# Mutational analysis of a nanobody designed against a BrnT family toxin

The target is a BrnT family toxin from Alphaproteobacteria.

Target sequence: MEYEFDPAKDARNIAERGLSLALAPYVFEGLVHVVDDDRKDYGERRQVAFGLIRGRLFVCVFTDRGKVRRVISLRKANSREIAAYAPKDHV

Starting nanobody (numbered sequentially, not by an antibody scheme): QVQLQESGGGLVQSGGSLRLSCAASRNIRSFFDIGWYRQAPGNQRELVASIFGIDDIEYVDSVKGRFTISRDIAENTVYLQMNSLNPEDTAVYYCKGGLVRGGPIVDYWGKGTQVTVSS

Predicted starting complex, target first:
């Protein structure tokens, strides 16, 4: 899987959240859950991945085309998402 | 290579203050997380404070309200302001950062700086 992202979106994500979109591969290494993002008709299939990086749950919006995964945004999971998706029986 | 260098330790009386510095040889934003750990004689190394993201800070309960972690991106430095120190804070304080470089996140540790609080 090859990862890519828009440098402008990466710069915005860093400015607003302190997180580079280059962290996305680590989210997928610790993947817990994936859902479709059906909040809007984006003209493409967008998905939301929930994954652990060093014990903290993160949320990554992405789209796949073949072997290329385009990363759209990345943020820390909120408390409701942690309760829903973080493993409770994991250290 | 990657280096983290602590400074600012020393001897202080109970109730006093110290400010520790951790200078990084890399852009601080290259670390997934960065912060302070401490180890008193005979004890295991424990988290004191760490930063990830933009404002996501974690403190051990025993230092909440007394210690403040901060960073200066332009100077590639992380600080620990320690107020209202007591003898139980006596320890070697280590800076630790988890470096992101496209492979596994790798922890780097400083050599540590001694903090001694006299009664």
């Amino acid at each position: 899987m090859e990862y890519e992202f828009d440098p402008a979106k990466d710069a915005r994500n860093i400015a607003e959240r302190g997180l580079s979109l280059a962290l996305a591969p680590y989210v997928f290494e610790g993947l817990v859950h994936v859902v479709d993002d059906d909040r809007k008709d984006y003209g493409e299939r967008r998905q939301v991945a929930f994954g652990l990086i060093r014990g903290r749950l993160f949320v990554c919006v992405f789209t796949d085309r073949g072997k290329v995964r385009r990363v759209i945004s990345l943020r820390k999971a909120n408390s409701r998402e942690i309760a829903a998706y973080a493993p409770k029986d994991h250290v | 290579q990657v280096q983290l260098q602590e400074s600012g330790g020393g001897l202080v009386q109970s109730g006093g203050s110290l400010r520790l510095s951790c200078a990084a040889s890399r852009n601080i934003r290259s670390f997934f997380d960065i912060g302070w750990y401490r180890q008193a004689p005979g004890n295991q190394r424990e988290l004191v404070a760490s930063i990830f993201g933009i404002d996501d800070i974690e403190y051990v309960d025993s230092v909440k309200g007394r210690f403040t972690i901060s960073r200066d991106i332009a100077e590639n430095t992380v600080y620990l302001q320690m107020n209202s120190l007591n003898p139980e804070d006596t320890a070697v304080y280590y800076c630790k950062g988890g470096l992101v470089r496209g492979g596994p996140i790798v922890d780097y540790w400083g050599k540590g700086t001694q903090v001694t609080v006299s009664s």

Every structure and binding outcome here comes from computation rather than experiment.

## 1. Ile54Trp and Pro104Val

With Ile54Trp in the binder's CDR2 loop and Pro104Val in CDR3, predicted affinity increases, and both are carried forward. The tryptophan only grazes target Arg17 and Gly18, where the isoleucine was packed, while the valine brushes target Tyr26. Binder Ile105 takes over from Gly103 in forming a backbone hydrogen bond to that tyrosine and gains contact with target Leu23. Removing the rigid proline may let CDR3 settle differently, but neither mutation is tested alone.

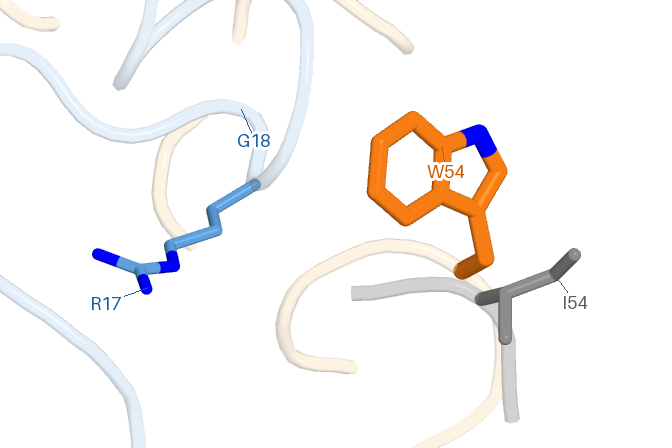
Ile54Trp beside target Arg17 and Gly18, with the old binder laid onto the new pose (old side chain gray, new orange, target residues blue). Dashes in these pictures mark polar contacts in a single prediction; only those that persist from model to model count as bonds in the text.

## 2. Val100Gln and Gly103Met

The CDR3 pair Val100Gln and Gly103Met ranks far worse than the best design so far. Beforehand, the valine rests on target Leu23 and the glycine skims target Ala22, Leu23 and Tyr26. The variant cannot be placed reliably, so no new contacts are available to explain the drop.

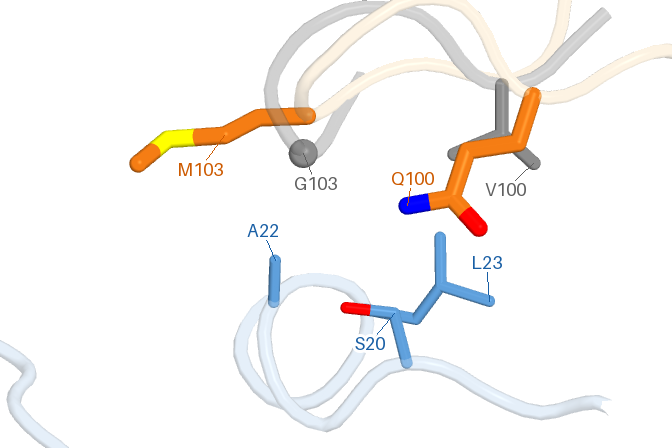
Val100Gln and Gly103Met with target Ser20, Ala22 and Leu23.

## 3. Val100Gln

Val100Gln alone is computed to be favorable and is kept. Glutamine preserves the packing against target Leu23 and adds hydrogen bonds to the backbone of target Gly18 and Ser20, which a valine side chain cannot make. Binder Trp54 also settles against target Arg17 and Gly18. The amide probably helps by anchoring CDR3 to this target loop.

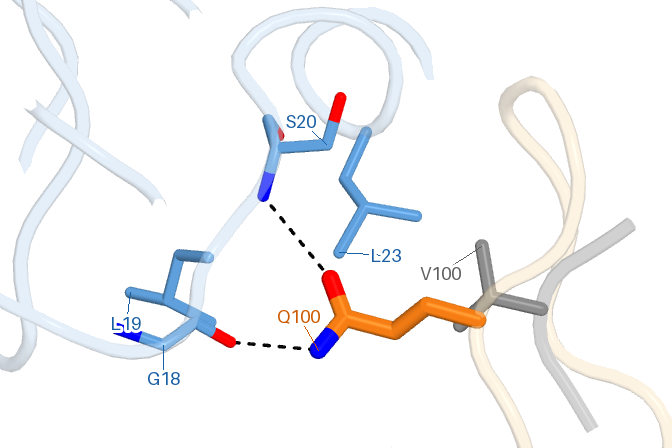
Val100Gln with target Gly18, Leu19, Ser20 and Leu23.

## 4. Trp54Asp and Gln100Asn

Predicted affinity is far lower with Trp54Asp and Gln100Asn. The tryptophan lies along target Ala15 to Gly18, whereas the aspartate finds no lasting partner. Asparagine, one methylene shorter than glutamine, still meets target Leu23 but loses the hydrogen bonds to the target backbone. Either shortened side chain could be responsible.

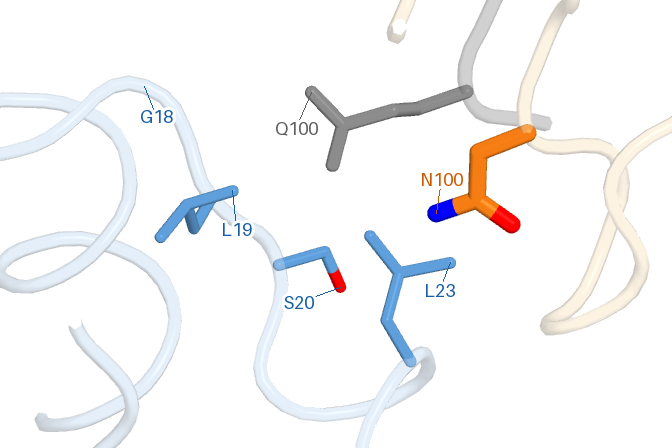
Gln100Asn with target Gly18, Leu19, Ser20 and Leu23.

## 5. Val104Leu and Ile105Tyr

Val104Leu and Ile105Tyr, both in CDR3, have a strongly negative predicted effect. The valine is peripheral, but the isoleucine sits among target Leu23, Tyr26 and Arg54, with backbone hydrogen bonds to the latter two. A bulky ring may fit poorly there, although the variant yields no trustworthy complex in which to check.

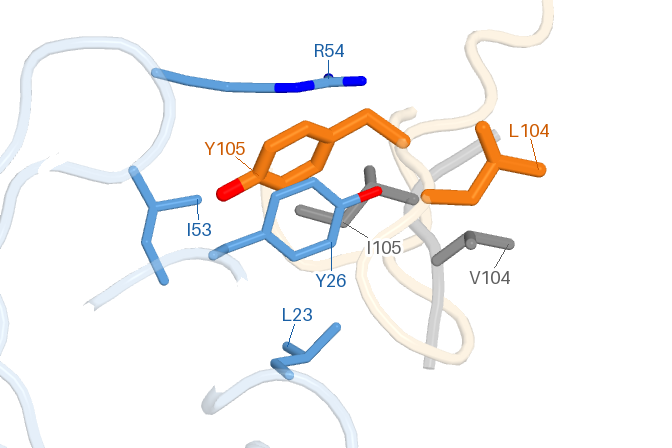
Val104Leu and Ile105Tyr, laid onto the earlier design's pose, with target Leu23, Tyr26, Ile53 and Arg54.

## 6. Phe52Asp and Glu58His

The CDR2 mutations Phe52Asp and Glu58His rank far better and join the best design so far. The phenylalanine lay against target Arg56, Phe58 and Lys76; the aspartate instead forms salt bridges with the arginine and lysine. The histidine gives up the glutamate's salt bridge to target Arg56 and touches target Val91.

Nearby, binder Ser50 gains hydrogen bonds to target Arg56, binder Trp54 trades its packing on target Arg17 and Gly18 for a hydrogen bond to the Arg17 backbone, and binder Asp55 loses its salt bridge to target Lys76. Negative charge seems better placed at position 52 for this basic patch, though the mutations are not separated.

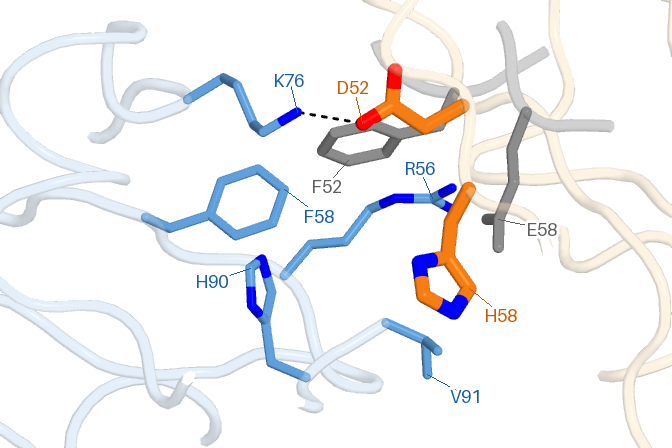
Phe52Asp and Glu58His with target Arg56, Phe58, Lys76, His90 and Val91.

## 7. Asp56Gly

Predicted affinity decreases sharply with Asp56Gly in CDR2. Glycine keeps the backbone hydrogen bond to target Arg56 but forfeits salt bridges to target Arg56 and Lys76. Binder Phe32 also loses its packing against target Leu19 and Leu23. These losses may contribute in this sequence context, without showing that the aspartate is essential.

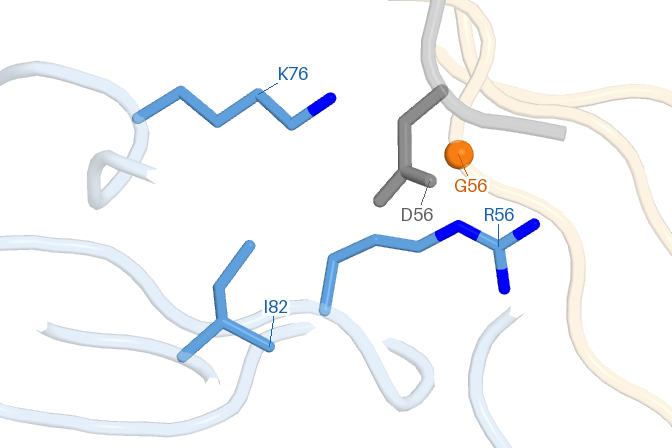
Asp56Gly with target Arg56, Lys76 and Ile82.

## 8. Asp56Gly and Gly103Met

Combining Asp56Gly with Gly103Met is computed to be unfavorable. Binder position 56 loses both its salt bridges and its backbone hydrogen bond, and binder Ser50 loses its backbone hydrogen bond to target Arg56. The methionine, like the glycine before it, only skims the target helix. The contacts do not explain why the penalty is milder than for Asp56Gly alone.

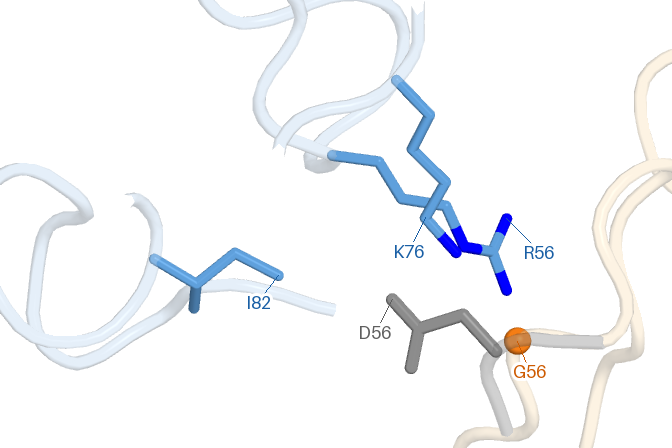
Asp56Gly near target Arg56, Lys76 and Ile82.

## 9. Asp56Phe

Asp56Phe ranks far worse than the best design so far. The ring reaches target Arg56, Ile82, His90 and Val91, but the aspartate's salt bridges and backbone hydrogen bond disappear, as does the packing of binder Ile105 on target Tyr26. A large hydrophobic group appears poorly matched to this charged site.

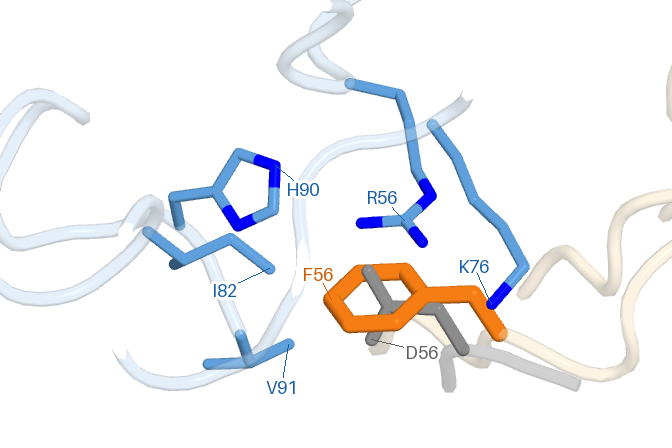
Asp56Phe with target Arg56, Lys76, Ile82, His90 and Val91.

## 10. Phe31Tyr and Gly103Met

Phe31Tyr in CDR1 together with Gly103Met leaves predicted affinity essentially unchanged, and neither is adopted. Binder position 31 has no stable target contact with either ring, and position 103 stays marginal. Binder Gln100 exchanges its bonds to the target backbone for another hydrogen bond to target Ser20. The methionine is thus tolerated alongside that glutamine here, unlike in variant 2.

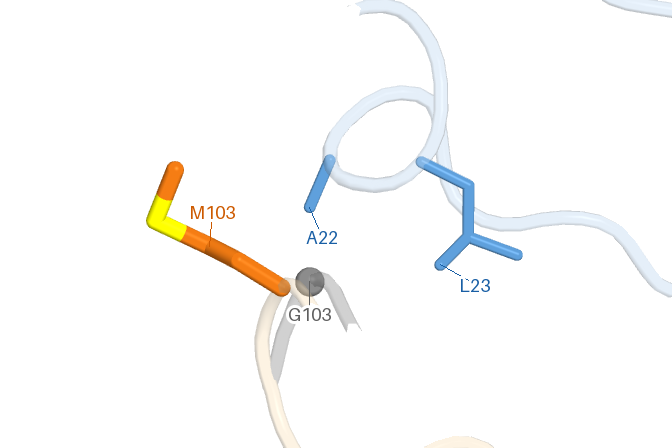
Gly103Met with target Ala22 and Leu23.

## 11. Phe31Tyr and Asp56Gly

When Phe31Tyr accompanies Asp56Gly, predicted affinity is higher, and both are carried forward. The glycine retains the backbone hydrogen bond to target Arg56 while shedding the salt bridges, and the tyrosine makes no persistent target contact. Binder Phe32 again withdraws from target Leu19 and Leu23, and binder Ser50 loses its backbone bond to target Arg56.

These contacts do not explain the gain. Since only the tyrosine distinguishes this sequence from variant 7, it may act indirectly, perhaps through loop conformation.

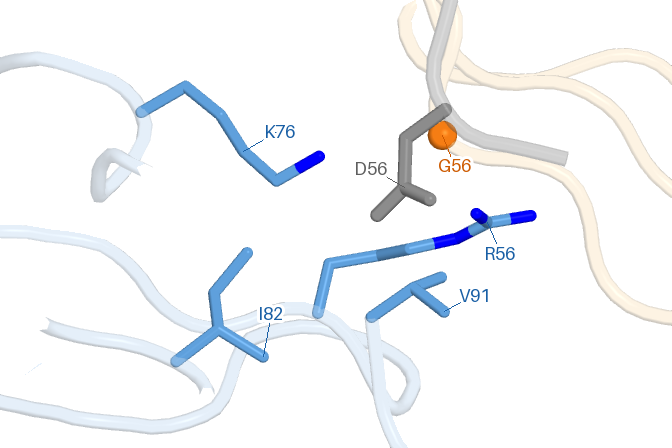
Asp56Gly with target Arg56, Lys76, Ile82 and Val91.

## 12. Asp107Leu

Asp107Leu in CDR3 is computed to be highly unfavorable. The aspartate forms a salt bridge with target Arg54, which leucine cannot do, and the variant has no dependable binding mode. This single mutation suggests that the charge matters, perhaps especially because the positively charged binder Lys96 also lies near that arginine.

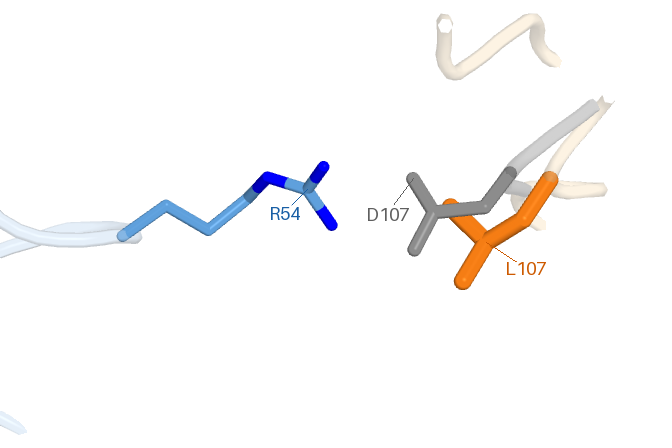
Asp107Leu, laid onto the earlier design's pose, with target Arg54.

## 13. Asp52Gly and Ile57Phe

With Asp52Gly and Ile57Phe in CDR2, predicted affinity decreases steeply. The aspartate had bridged target Arg56 and Lys76, while the isoleucine only brushed target Arg56 and Val91. The new complex is too uncertain to interpret. Losing the carboxylate is a plausible cause, but the added ring may also contribute.

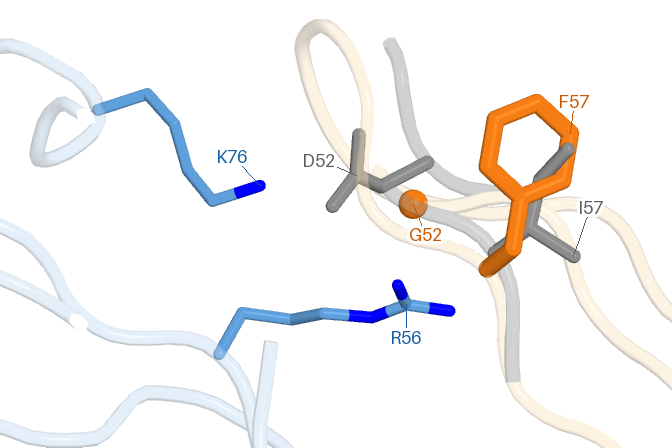
Asp52Gly and Ile57Phe, laid onto the earlier design's pose, with target Arg56 and Lys76.

## 14. Val104Gly and Ile105Phe

The variant carrying Val104Gly and Ile105Phe ranks far worse. Phenylalanine extends the isoleucine's packing on target Tyr26 and Arg54 to Leu23 and Ile53, and binder Phe32 and His58 regain contacts, but the backbone hydrogen bond to target Tyr26 is lost. The ring, or the flexibility of the still peripheral glycine, may disturb a backbone alignment that matters more than extra packing.

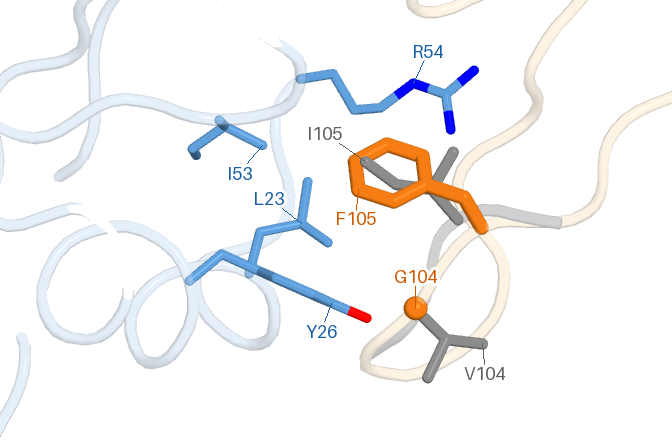
Val104Gly and Ile105Phe with target Leu23, Tyr26, Ile53 and Arg54.

## 15. Gly98Ser

The predicted effect of Gly98Ser in CDR3 is large and negative. The glycine makes only glancing contact with target Arg54, yet serine leaves the binder without a reliable placement. Lost contact hardly accounts for this; the loop may need glycine's small size or backbone freedom.

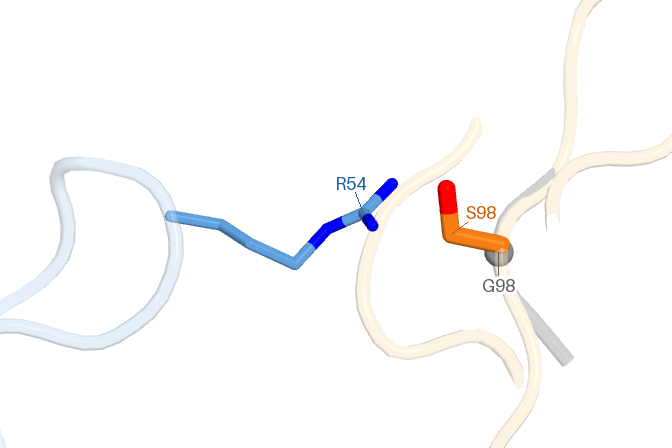
Gly98Ser, laid onto the earlier design's pose, with target Arg54.

## 16. Ile51Ala and Gly98Gln

Ile51Ala in CDR2 with Gly98Gln gives much lower predicted affinity. The original residues only graze target Arg56 and Arg54, respectively, and no convincing complex emerges for their replacements. This fits a need for glycine at binder position 98, although trimming the isoleucine could also disturb the nanobody's own packing.

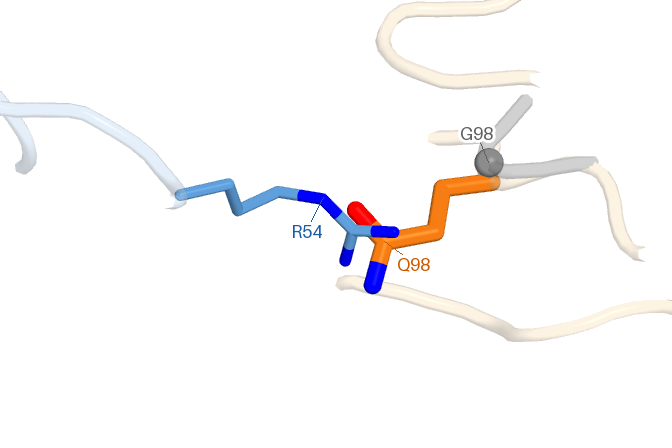
Gly98Gln, laid onto the earlier design's pose, with target Arg54.

## 17. Gly56Phe and Gly103Val

Gly56Phe and Gly103Val are together computed to be very unfavorable. The phenylalanine keeps the backbone bond to target Arg56 and leans on target Lys76, which loses its salt bridge with binder Asp52. The valine remains marginal, but binder Gln100 releases target Gly18, and binder Ile105 shifts its packing from target Tyr26 to Leu23. The result echoes variant 9, though either mutation could contribute.

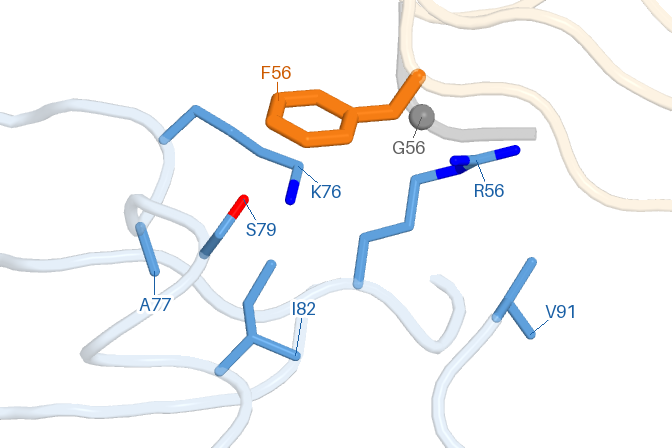
Gly56Phe with target Arg56, Lys76, Ile82 and Val91.

## 18. Asp33Leu and Ile57Leu

Asp33Leu in CDR1 and Ile57Leu in CDR2 rank far worse as a pair. The aspartate had formed a salt bridge with target Arg54, whereas the isoleucine scarcely met target Arg56 and Val91. The lost charge is the likelier cause, but the mutations are not isolated and the variant's position on the target is unresolved.

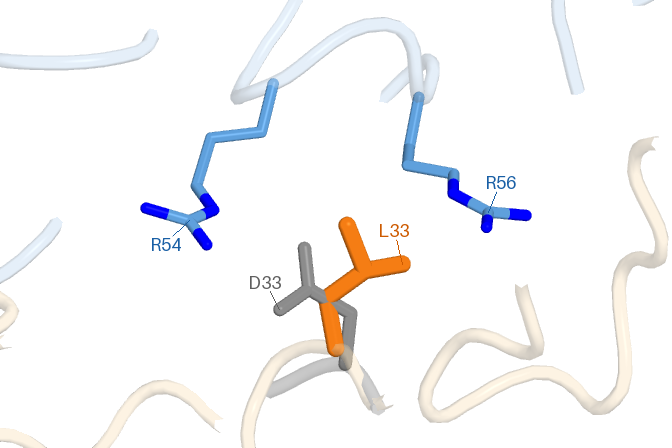
Asp33Leu, laid onto the earlier design's pose, with target Arg54 and Arg56.

## The final design and what the predictions favor

The best design overall is variant 11, which carries Phe31Tyr, Phe52Asp, Ile54Trp, Asp56Gly, Glu58His, Val100Gln and Pro104Val. It ranks far better than the starting nanobody, and its interface is predicted with confidence.

Final sequence: QVQLQESGGGLVQSGGSLRLSCAASRNIRSYFDIGWYRQAPGNQRELVASIDGWDGIHYVDSVKGRFTISRDIAENTVYLQMNSLNPEDTAVYYCKGGLQRGGVIVDYWGKGTQVTVSS

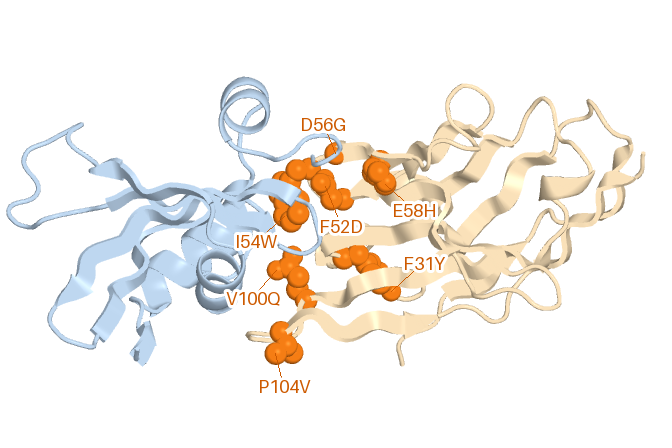
The final complex, with the target pale blue, the binder pale orange and side chains that differ from the start as orange spheres.

The predictions favor well-placed carboxylates facing the target's basic residues: binder Asp33 and Asp107 at target Arg54, and binder Asp52 at target Arg56 and Lys76. Along the target loop around Gly18, they favor long side chains able to hydrogen bond to backbone, as binder Trp54 and Gln100 do. Nonpolar packing comes from binder Phe32 on target Ile53, Arg54 and Phe58, from binder Trp54 on target Leu19, Phe58 and Lys76, and from binder Ile105, which also holds a backbone hydrogen bond to target Tyr26.

Within the binder, the predictions favor glycine at position 98, and prefer glycine to aspartate at position 56 only in the company of Tyr31. They disfavor phenylalanine at 56 and, with the caveat that most were changed in pairs, variants that remove the acids at 33, 52 or 107, shorten residues 54 and 100, or place an aromatic ring at 105.